Side-chain requirements of a nanobody modelled against a PRC-barrel protein

The starting design is a 120-residue nanobody that rests all three CDR loops on a PRC-barrel domain-containing protein from Ilumatobacter, across a surface formed largely by loops and helices. Every structure and outcome described here comes from computational prediction, with no experimental measurement behind it.

Target sequence: MSEHLPHSTSYRGHDVVDPTHRLIGTISDVVFDDHGDPQWAVVDLGLLRSSHYLPVASGYMTESGEFVVPFDKKVVKSAPKVERNHVVDATVSRELERHYELT

Starting nanobody: QVQLQESGGGLVQPGGSLRLSCTASESIPRFKGNGWYRQISGKERELVARILILSGSIDYSDSVKGRFTITRDNTKNTVYLQMNSLKRGDTAVYYCNAWIYISGRFREIWGQGTQVTVSS

This is the structural model for those sequences.
């Protein structure tokens, strides 16, 4: 039985920028929902040695390969950190939705 | 559908002031960011001012710093651009923009623009 294999390569390695194109971080992974659609990006904040979740639906990819979101680095830095695994359980999901005001 | 409506444009003398307003057409849109852009005749649309709402971060283009002020009235879902010490080079169509959260998605939307003309 063939399974749809999500492709994180559409996002992985691309810079995340604010609407004035200032760097926030770089996408290192994507967390998918139960339907196989991208839900959360794992964003590495460079020299801070921390990774944080960001909602994939929050922006769009430019032709030059920048992922533009309506948030700045301060907002992403204060989002729940990515722990050893890239698991988003119900508790983390609720925190993320509250943080980004998705509900 | 959410639409943005600009108002407050017009004709003003150099050194004068105008206040632009931009209001969302629906009573409870969830803004994530607001901006003002302008298109000077024969040029591409350029950033004038921007607010990112979650952080409160504000940016201005160098050409308007110290003269223009972007503010937001959360109770009215309205963003303003106070334009002081206007110069002939500020003549442009001014566009309001917003990033909004609707039905689980962030969308960028634009107003239709308002003309500002600085002339004696």
């Amino acid at each position: 039985m063939s399974e749809h294999l999500p492709h994180s390569t559409s996002y992985r390695g691309h810079d995340v920028v604010d609407p004035t194109h200032r760097l926030i971080g770089t996408i290192s992974d994507v967390v998918f929902d139960d339907h196989g659609d991208p839900q959360w990006a794992v964003v590495d904040l460079g020299l801070l040695r921390s990774s944080h979740y960001l909602p994939v639906a929050s922006g769009y990819m430019t032709e030059s390969g920048e992922f533009v979101v309506p948030f700045d680095k301060k907002v992403v830095k204060s989002a729940p950190k990515v722990e050893r695994n890239h698991v988003v359980d119900a508790t983390v999901s609720r925190e993320l939705e509250r943080h980004y005001e998705l509900t | 559908q959410v639409q943005l409506q600009e108002s407050g444009g017009g004709l003003v003398q150099p050194g004068g002031s105008l206040r632009l307003s931009c209001t969302a057409s629906e009573s409870i849109p969830r803004f994530k960011g607001n901006g003002w852009y302008r298109q000077i005749s024969g040029k591409e649309r350029e950033l004038v001012a921007r607010i990112l709402i979650l952080s409160g971060s504000i940016d201005y283009s160098d050409s308007v710093k110290g003269r223009f002020t972007i503010t937001r009235d959360n109770t009215k879902n309205t963003v303003y651009l106070q334009m002081n010490s206007l110069k002939r080079g500020d003549t442009a169509v001014y566009y309001c923009n917003a990033w909004i959260y609707i039905s689980g998605r962030f969308r960028e939307i634009w107003g239709q623009g308002t003309q500002v003309t600085v002339s004696s």

Numbering is sequential along each chain rather than by an antibody scheme, and residues belong to the binder unless assigned to the target. In CDR1, R30 and K32 hydrogen-bond to the target's C-terminal backbone. CDR2 sets L52 and L54 against target F71, directs S55 and S57 to target D72, and pairs R50 and D59 with target D18 and R22, respectively. In CDR3, W99, Y101 and F106 cover a largely nonpolar surface that includes target V68, P70 and L102. Each step mutates the parent, the best design so far.

The first step, L54G/D59S, is predicted to be severely damaging, and the variant cannot be placed confidently on the target. In the parent, L54 lies against target F71, V75, Y100 and E101, and D59 forms a salt bridge with target R22. Glycine removes the nonpolar bulk and serine the charge, and either loss could be responsible.

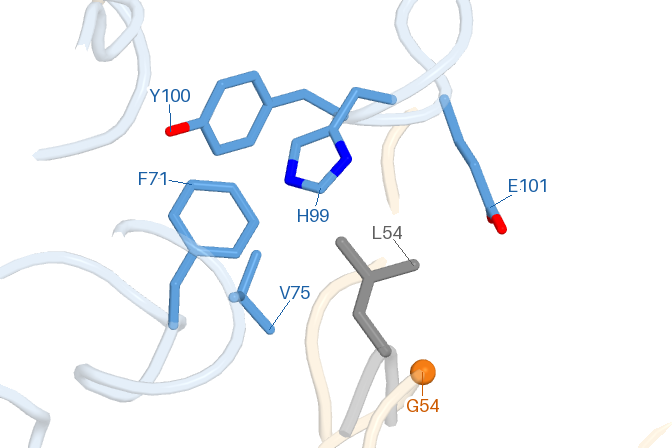
L54G overlaid on the parent's pose near target F71, V75 and Y100, with the old side chain gray, the new one orange and target residues blue. Each close-up shows one of several predicted models, with close polar atoms joined by dashes; the discussion ignores those that don't recur across predictions.

With Y101H/S103R in CDR3, predicted affinity increases, and the variant becomes the parent. Y101 touches target L102 and bonds to its backbone, whereas H101 bonds to the backbone of target A57. Position 103 has no stable partner before or after. F106 gains contact with target Y60 and V68, but L52 and W99 leave target P70, so the contacts offer no simple explanation.

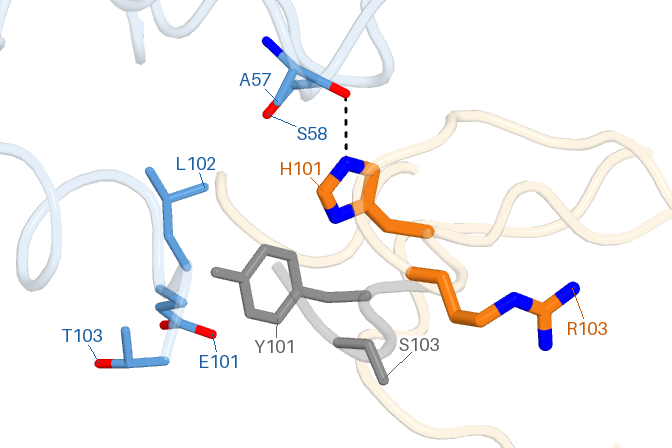
Y101H/S103R with target A57, S58 and L102.

R30W/R50H/W99F, spanning all three loops, is predicted to impair binding greatly. In this parent, R30 bonds to the backbone of target L102, R50 pairs with target D18, and W99 rests on target P19 and T20. The variant gives up both positive charges and some aromatic surface, but yields no reliable complex in which to separate these effects.

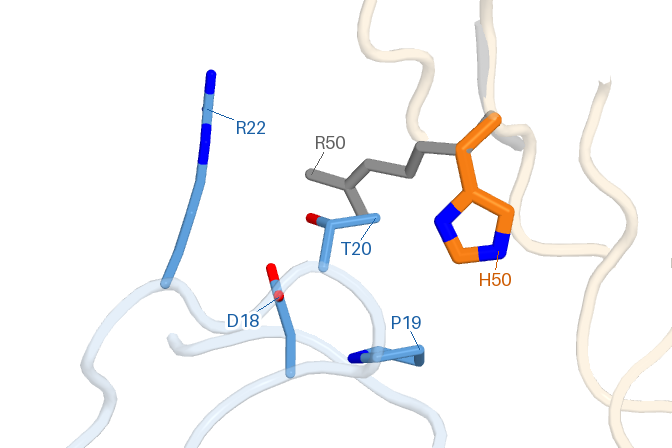
R50H overlaid on the parent's pose beside target D18, T20 and R22.

L52M/S55F in CDR2 sharply lowers predicted affinity and leaves the binding mode uncertain. L52 ordinarily contacts target P19 and D72, and S55 hydrogen-bonds to that same aspartate. Phenylalanine cannot supply this bond and needs much more room, a plausible cause, although it is not tested alone.

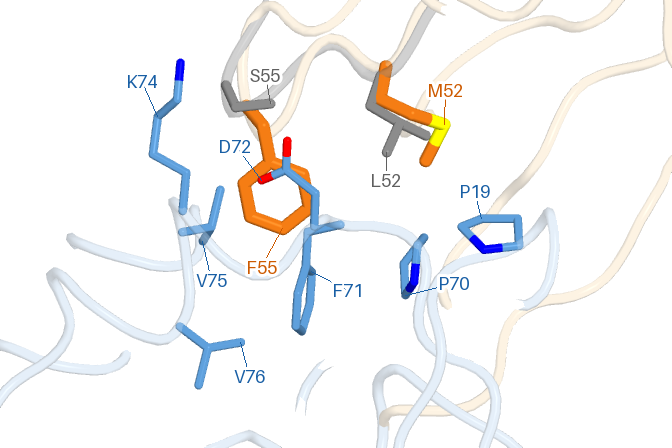
L52M/S55F superimposed on the parent's pose near target P19, D72 and V75.

The next step, S55T/D59N, is predicted to be highly damaging, with no dependable placement of the nanobody. Threonine keeps a hydroxyl but adds a methyl group where S55 bonds to target D72, and asparagine removes the charge facing target R22. The contacts do not explain why such modest changes cost so much.

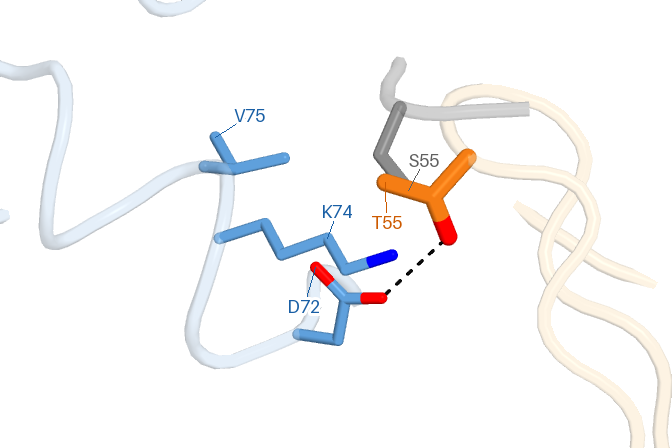
S55T with target D72, K74 and V75.

At the same positions, S55H/D59Q is predicted to be tolerated, with no clear gain, so the parent stays. H55 trades the bond to target D72 for contact with target V75 and H99, including a bond to the latter's backbone. Q59 loses the salt bridge but lies against target R22 and bonds to target T20, while R50 gains a salt bridge to target D72. The new interactions appear to offset the old.

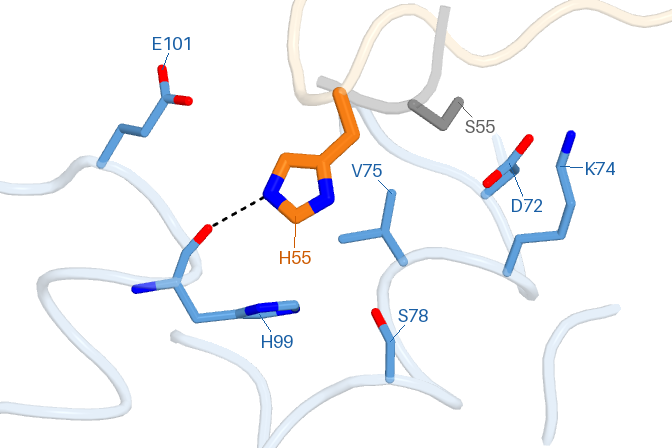
S55H with target D72, V75 and H99.

K32L/H101Y leaves predicted affinity essentially unchanged and is not carried forward. Leucine covers target P70 as the lysine does, suggesting that a hydrocarbon chain suffices for this contact. Y101 lacks the histidine's bond to target A57 and only grazes target S58 and L102, but R30 gains a salt bridge and a backbone bond with target E101, perhaps in compensation.

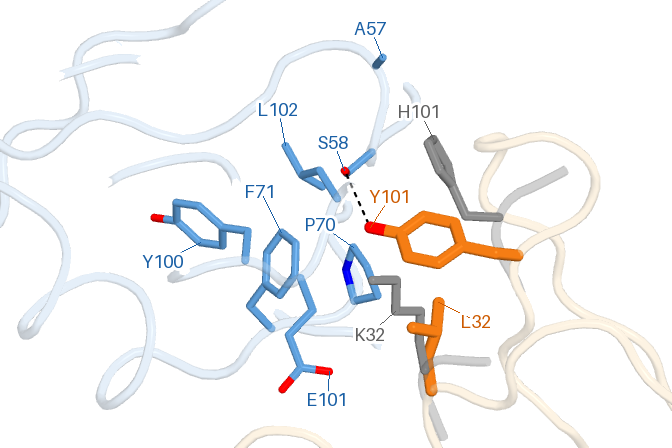
K32L/H101Y with target A57, S58, P70 and L102.

K32Y/S57N/H101R is predicted to be strongly advantageous and supplies the new parent. Y32 keeps the contact with target P70, extends to target F71, and bonds to the backbone of target Y100 and E101. Tyrosine suits such a site, where nonpolar side chains border accessible backbone. R101 exchanges the bond to target A57 for packing and a backbone bond at target L102, while N57 loses the serine's bond and merely brushes target R22 and D72. A closer hold on the target's C-terminus probably underlies the gain, though no mutation is isolated.

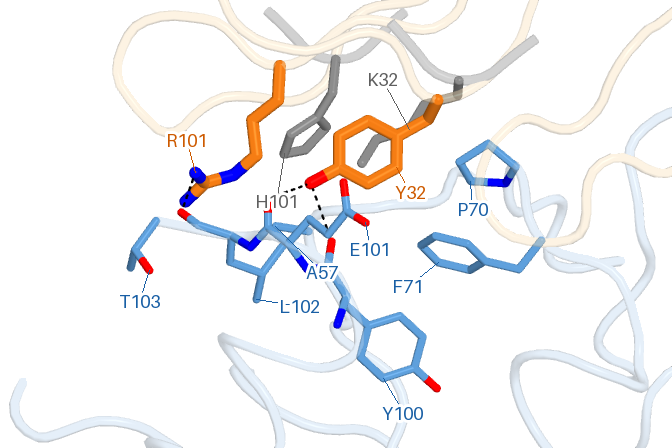
K32Y/H101R with target P70, F71, Y100, E101 and L102.

Predicted affinity decreases steeply with Y32K/E108K, for which no trustworthy complex emerges. The ring lying on target P70 and F71 disappears, and the charge reverses at position 108, which only skims target Y60. Since earlier parents dock with K32, the reversion alone may not account for the result.

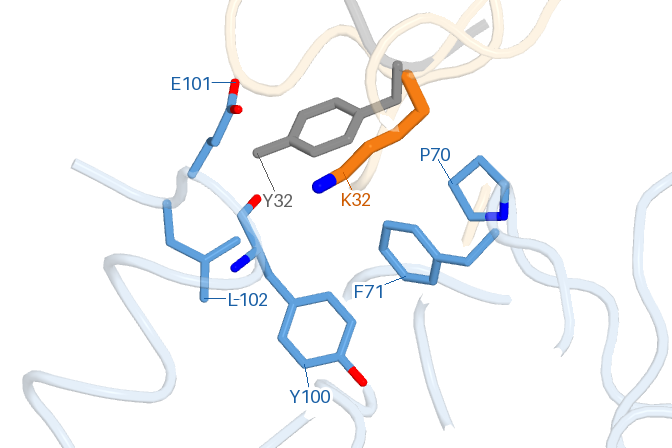
Y32K overlaid on the parent's pose near target P70, F71 and Y100.

R30T/Y32M, within CDR1, is predicted to impair binding severely. T30 has no persistent contact, whereas R30 bonds to the backbone of target E101 and T103. M32 retains target P70 but loses target F71 and the tyrosine's backbone bonds. The loop thus releases the target's C-terminus, a likely source of the decline.

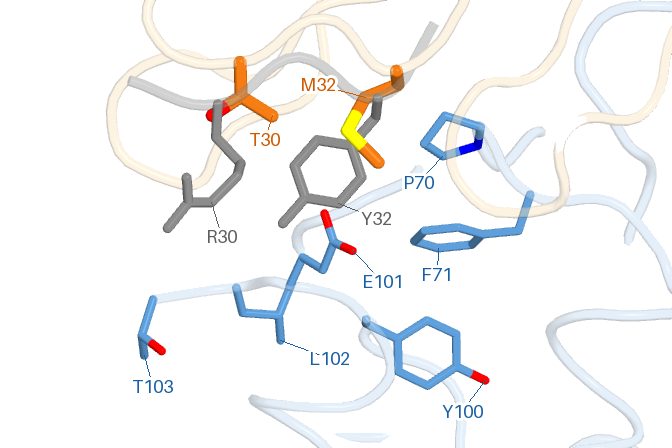
R30T/Y32M with target P70, F71, E101 and T103.

S55H/D59N/R101Q brings a large fall in predicted affinity, and the nanobody shifts on the target. H55 bonds to the backbone of target H99 instead of target D72, and N59 reduces the salt bridge with target R22 to a hydrogen bond. Q101 abandons target L102 and scarcely reaches target A57 and S58. The earlier tolerance of H55 points toward the other mutations, though in a different background.

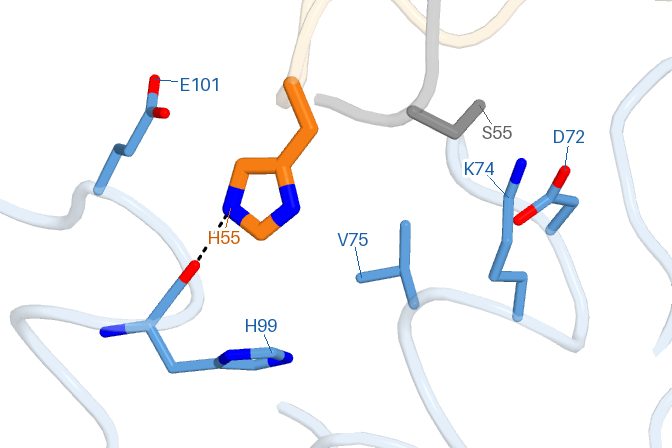
S55H with target D72, K74, V75 and H99.

Y32M/D59M is predicted to be damaging. M32 again keeps only the contact with target P70, and M59 lies against target R22 without a complementary charge. F106 adds contact with target G59, but nonpolar packing apparently does not replace the lost polar interactions.

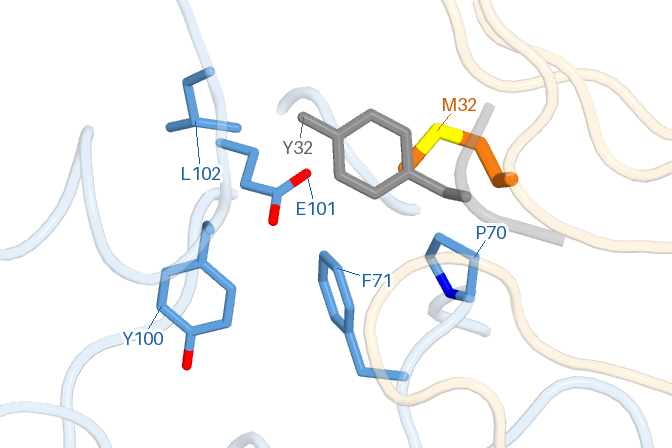
Y32M with target P70, F71, Y100 and E101.

R30K/L52M is predicted to improve binding, and both mutations pass into the parent. K30 replaces the arginine's backbone bonds with packing and a salt bridge at target E101. M52 keeps the leucine's contacts with target P19, F71 and D72 but loses target P70. The new charge pair may explain the gain. Methionine's acceptability here also suggests that S55F was the main liability in L52M/S55F.

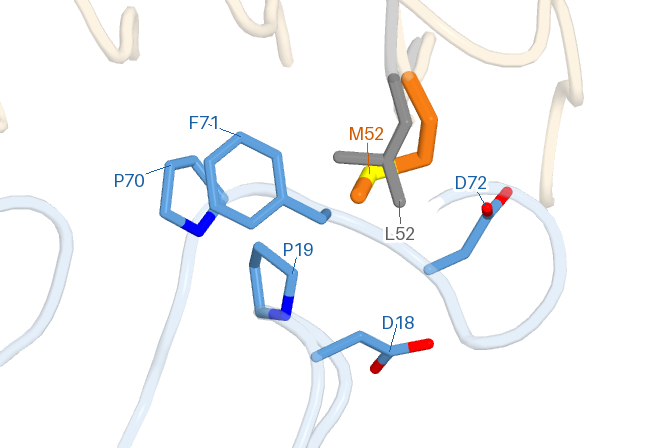
L52M with target P19, P70, F71 and D72.

With Y32F/S55D/N57R, predicted affinity decreases greatly and the orientation of the nanobody is unresolved. Phenylalanine lacks the hydroxyl through which Y32 presumably bonds to the target backbone. In this parent both S55 and N57 bond to target D72, so the mutations also put a like charge and a much longer side chain beside that aspartate. Any of these could contribute.

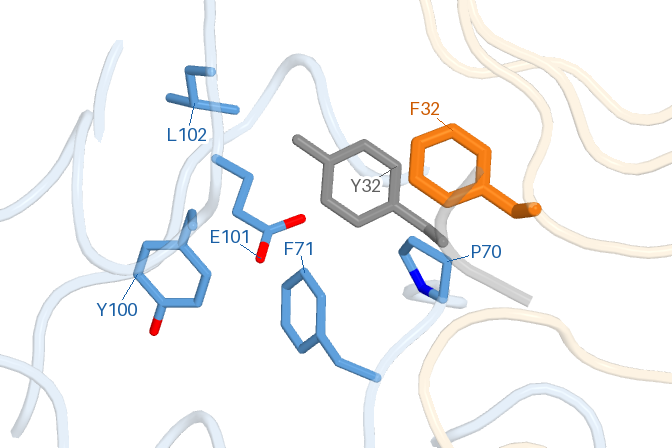
Y32F with target P70, F71, Y100 and E101.

Y32P/F106E/R107F is predicted to be very damaging and gives no credible docked structure. Proline removes the tyrosine's aromatic ring and constrains CDR1. Glutamate puts a charge where F106 nestles among target A57, S58, P70, F71 and L102, probably a costly place to bury one. R107 has only a glancing contact with target M1 to lose.

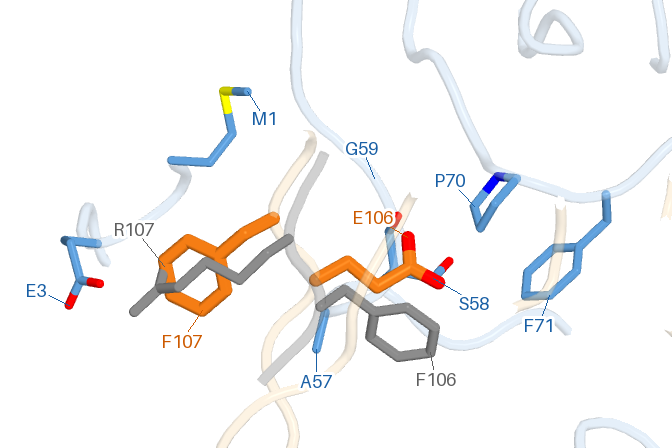
F106E/R107F superimposed on the parent's pose near target M1, S58, P70 and F71.

In CDR2, L54N/N57W is predicted to weaken binding drastically, leaving no well-defined complex. Asparagine approximates leucine in size but brings a polar amide to the patch around target F71, V75 and Y100. Tryptophan replaces a compact partner of target D72 with a bulky ring. Both mismatched polarity and crowding are possible causes.

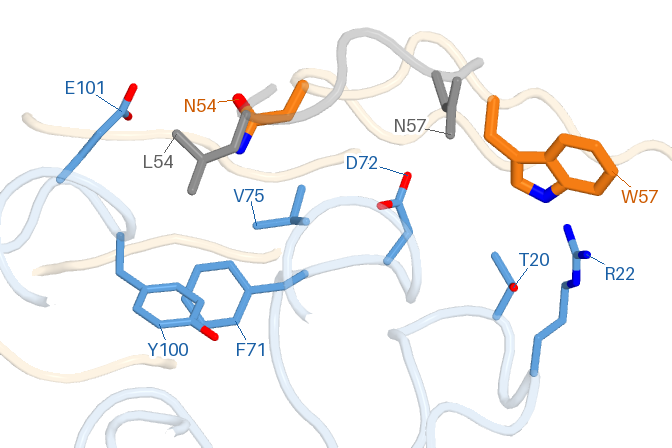
L54N/N57W with target R22, F71, D72, V75 and Y100.

D59R/W99D causes a large decrease in predicted affinity, and again the nanobody cannot be positioned reliably. In the parent's geometry, R59 would face target R22 with a like charge, turning attraction into repulsion. D99 would offer a small carboxylate where tryptophan spans target Y60, V68 and P70.

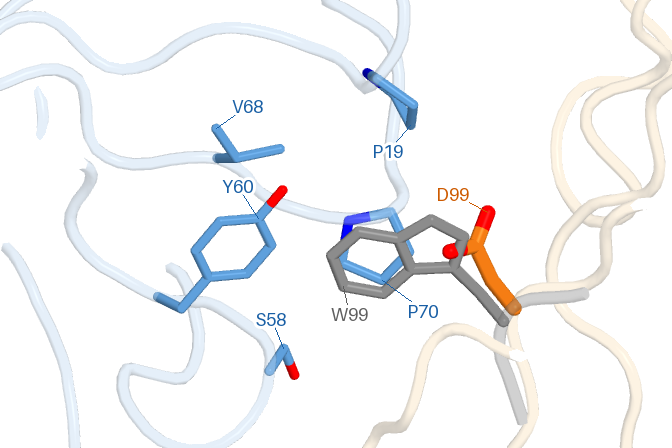
W99D with target Y60, V68 and P70.

L54N/S55K/F106Y is predicted to impair binding heavily, and its contacts cannot be assigned with confidence. It repeats the polar substitution beside target F71 and V75, replaces the serine bonded to target D72 with a long cation, and adds a hydroxyl to the ring near target S58 and P70. The combination leaves open whether Y106 alone would fit.

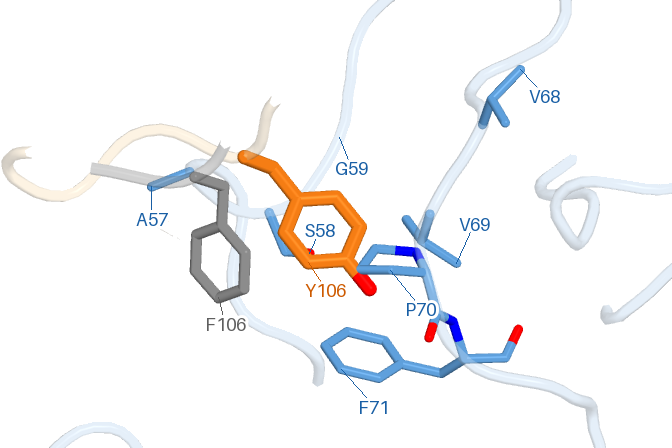
F106Y overlaid on the parent's pose near target A57, S58, P70 and F71.

W99V/F106L in CDR3 is predicted to be strongly damaging. V99 retains target P70 but loses target Y60 and V68, while L106 retains target S58 and P70 but loses target A57, F71 and L102. Y32 also parts from target F71 and Y100, and E108 loses a bond to target Y60. Both replacements are hydrophobic, so the size and shape of the rings seem to matter.

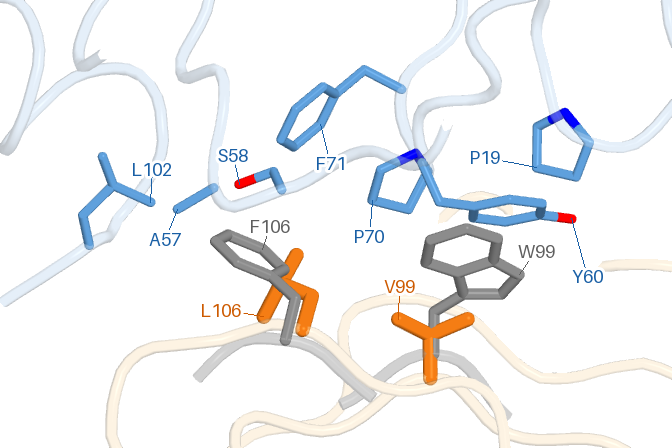
W99V/F106L with target S58, Y60, P70, F71 and L102.

The best design overall carries R30K/K32Y/L52M/S57N/Y101R/S103R relative to the start. Its interface is modelled with confidence, and its predicted binding is far better than that of the starting nanobody.

Final sequence: QVQLQESGGGLVQPGGSLRLSCTASESIPKFYGNGWYRQISGKERELVARIMILSGNIDYSDSVKGRFTITRDNTKNTVYLQMNSLKRGDTAVYYCNAWIRIRGRFREIWGQGTQVTVSS

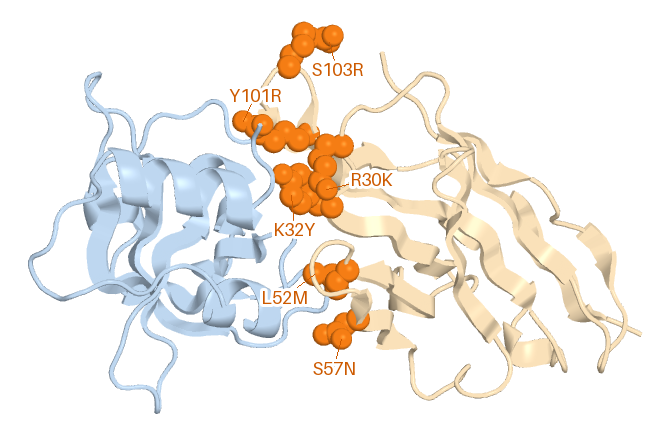
The final complex, with the target pale blue, the binder pale orange and side chains that differ from the start shown as orange spheres.

The predictions favor a binder that surrounds target P70 and F71 with large hydrophobic side chains: aromatic W99 and F106 from CDR3, and leucine at 54 with methionine or leucine at 52 from CDR2. They also favor a hold on the target's C-terminus, through a tyrosine at 32 that both packs and bonds to backbone, a positive residue at 30 near target E101, and an arginine at 101 reaching target L102. Around this core, compact polar residues at 55 and 57 suit target D72, and aspartate at 59 complements target R22, although H55 with Q59 is a tolerated alternative in one background.

The changes to avoid, inferred from combined mutations, are shrinking or charging the aromatics at 99 and 106, making 54 small or polar, replacing Y32, crowding target D72 with phenylalanine or tryptophan, and setting a positive charge at 59 opposite target R22.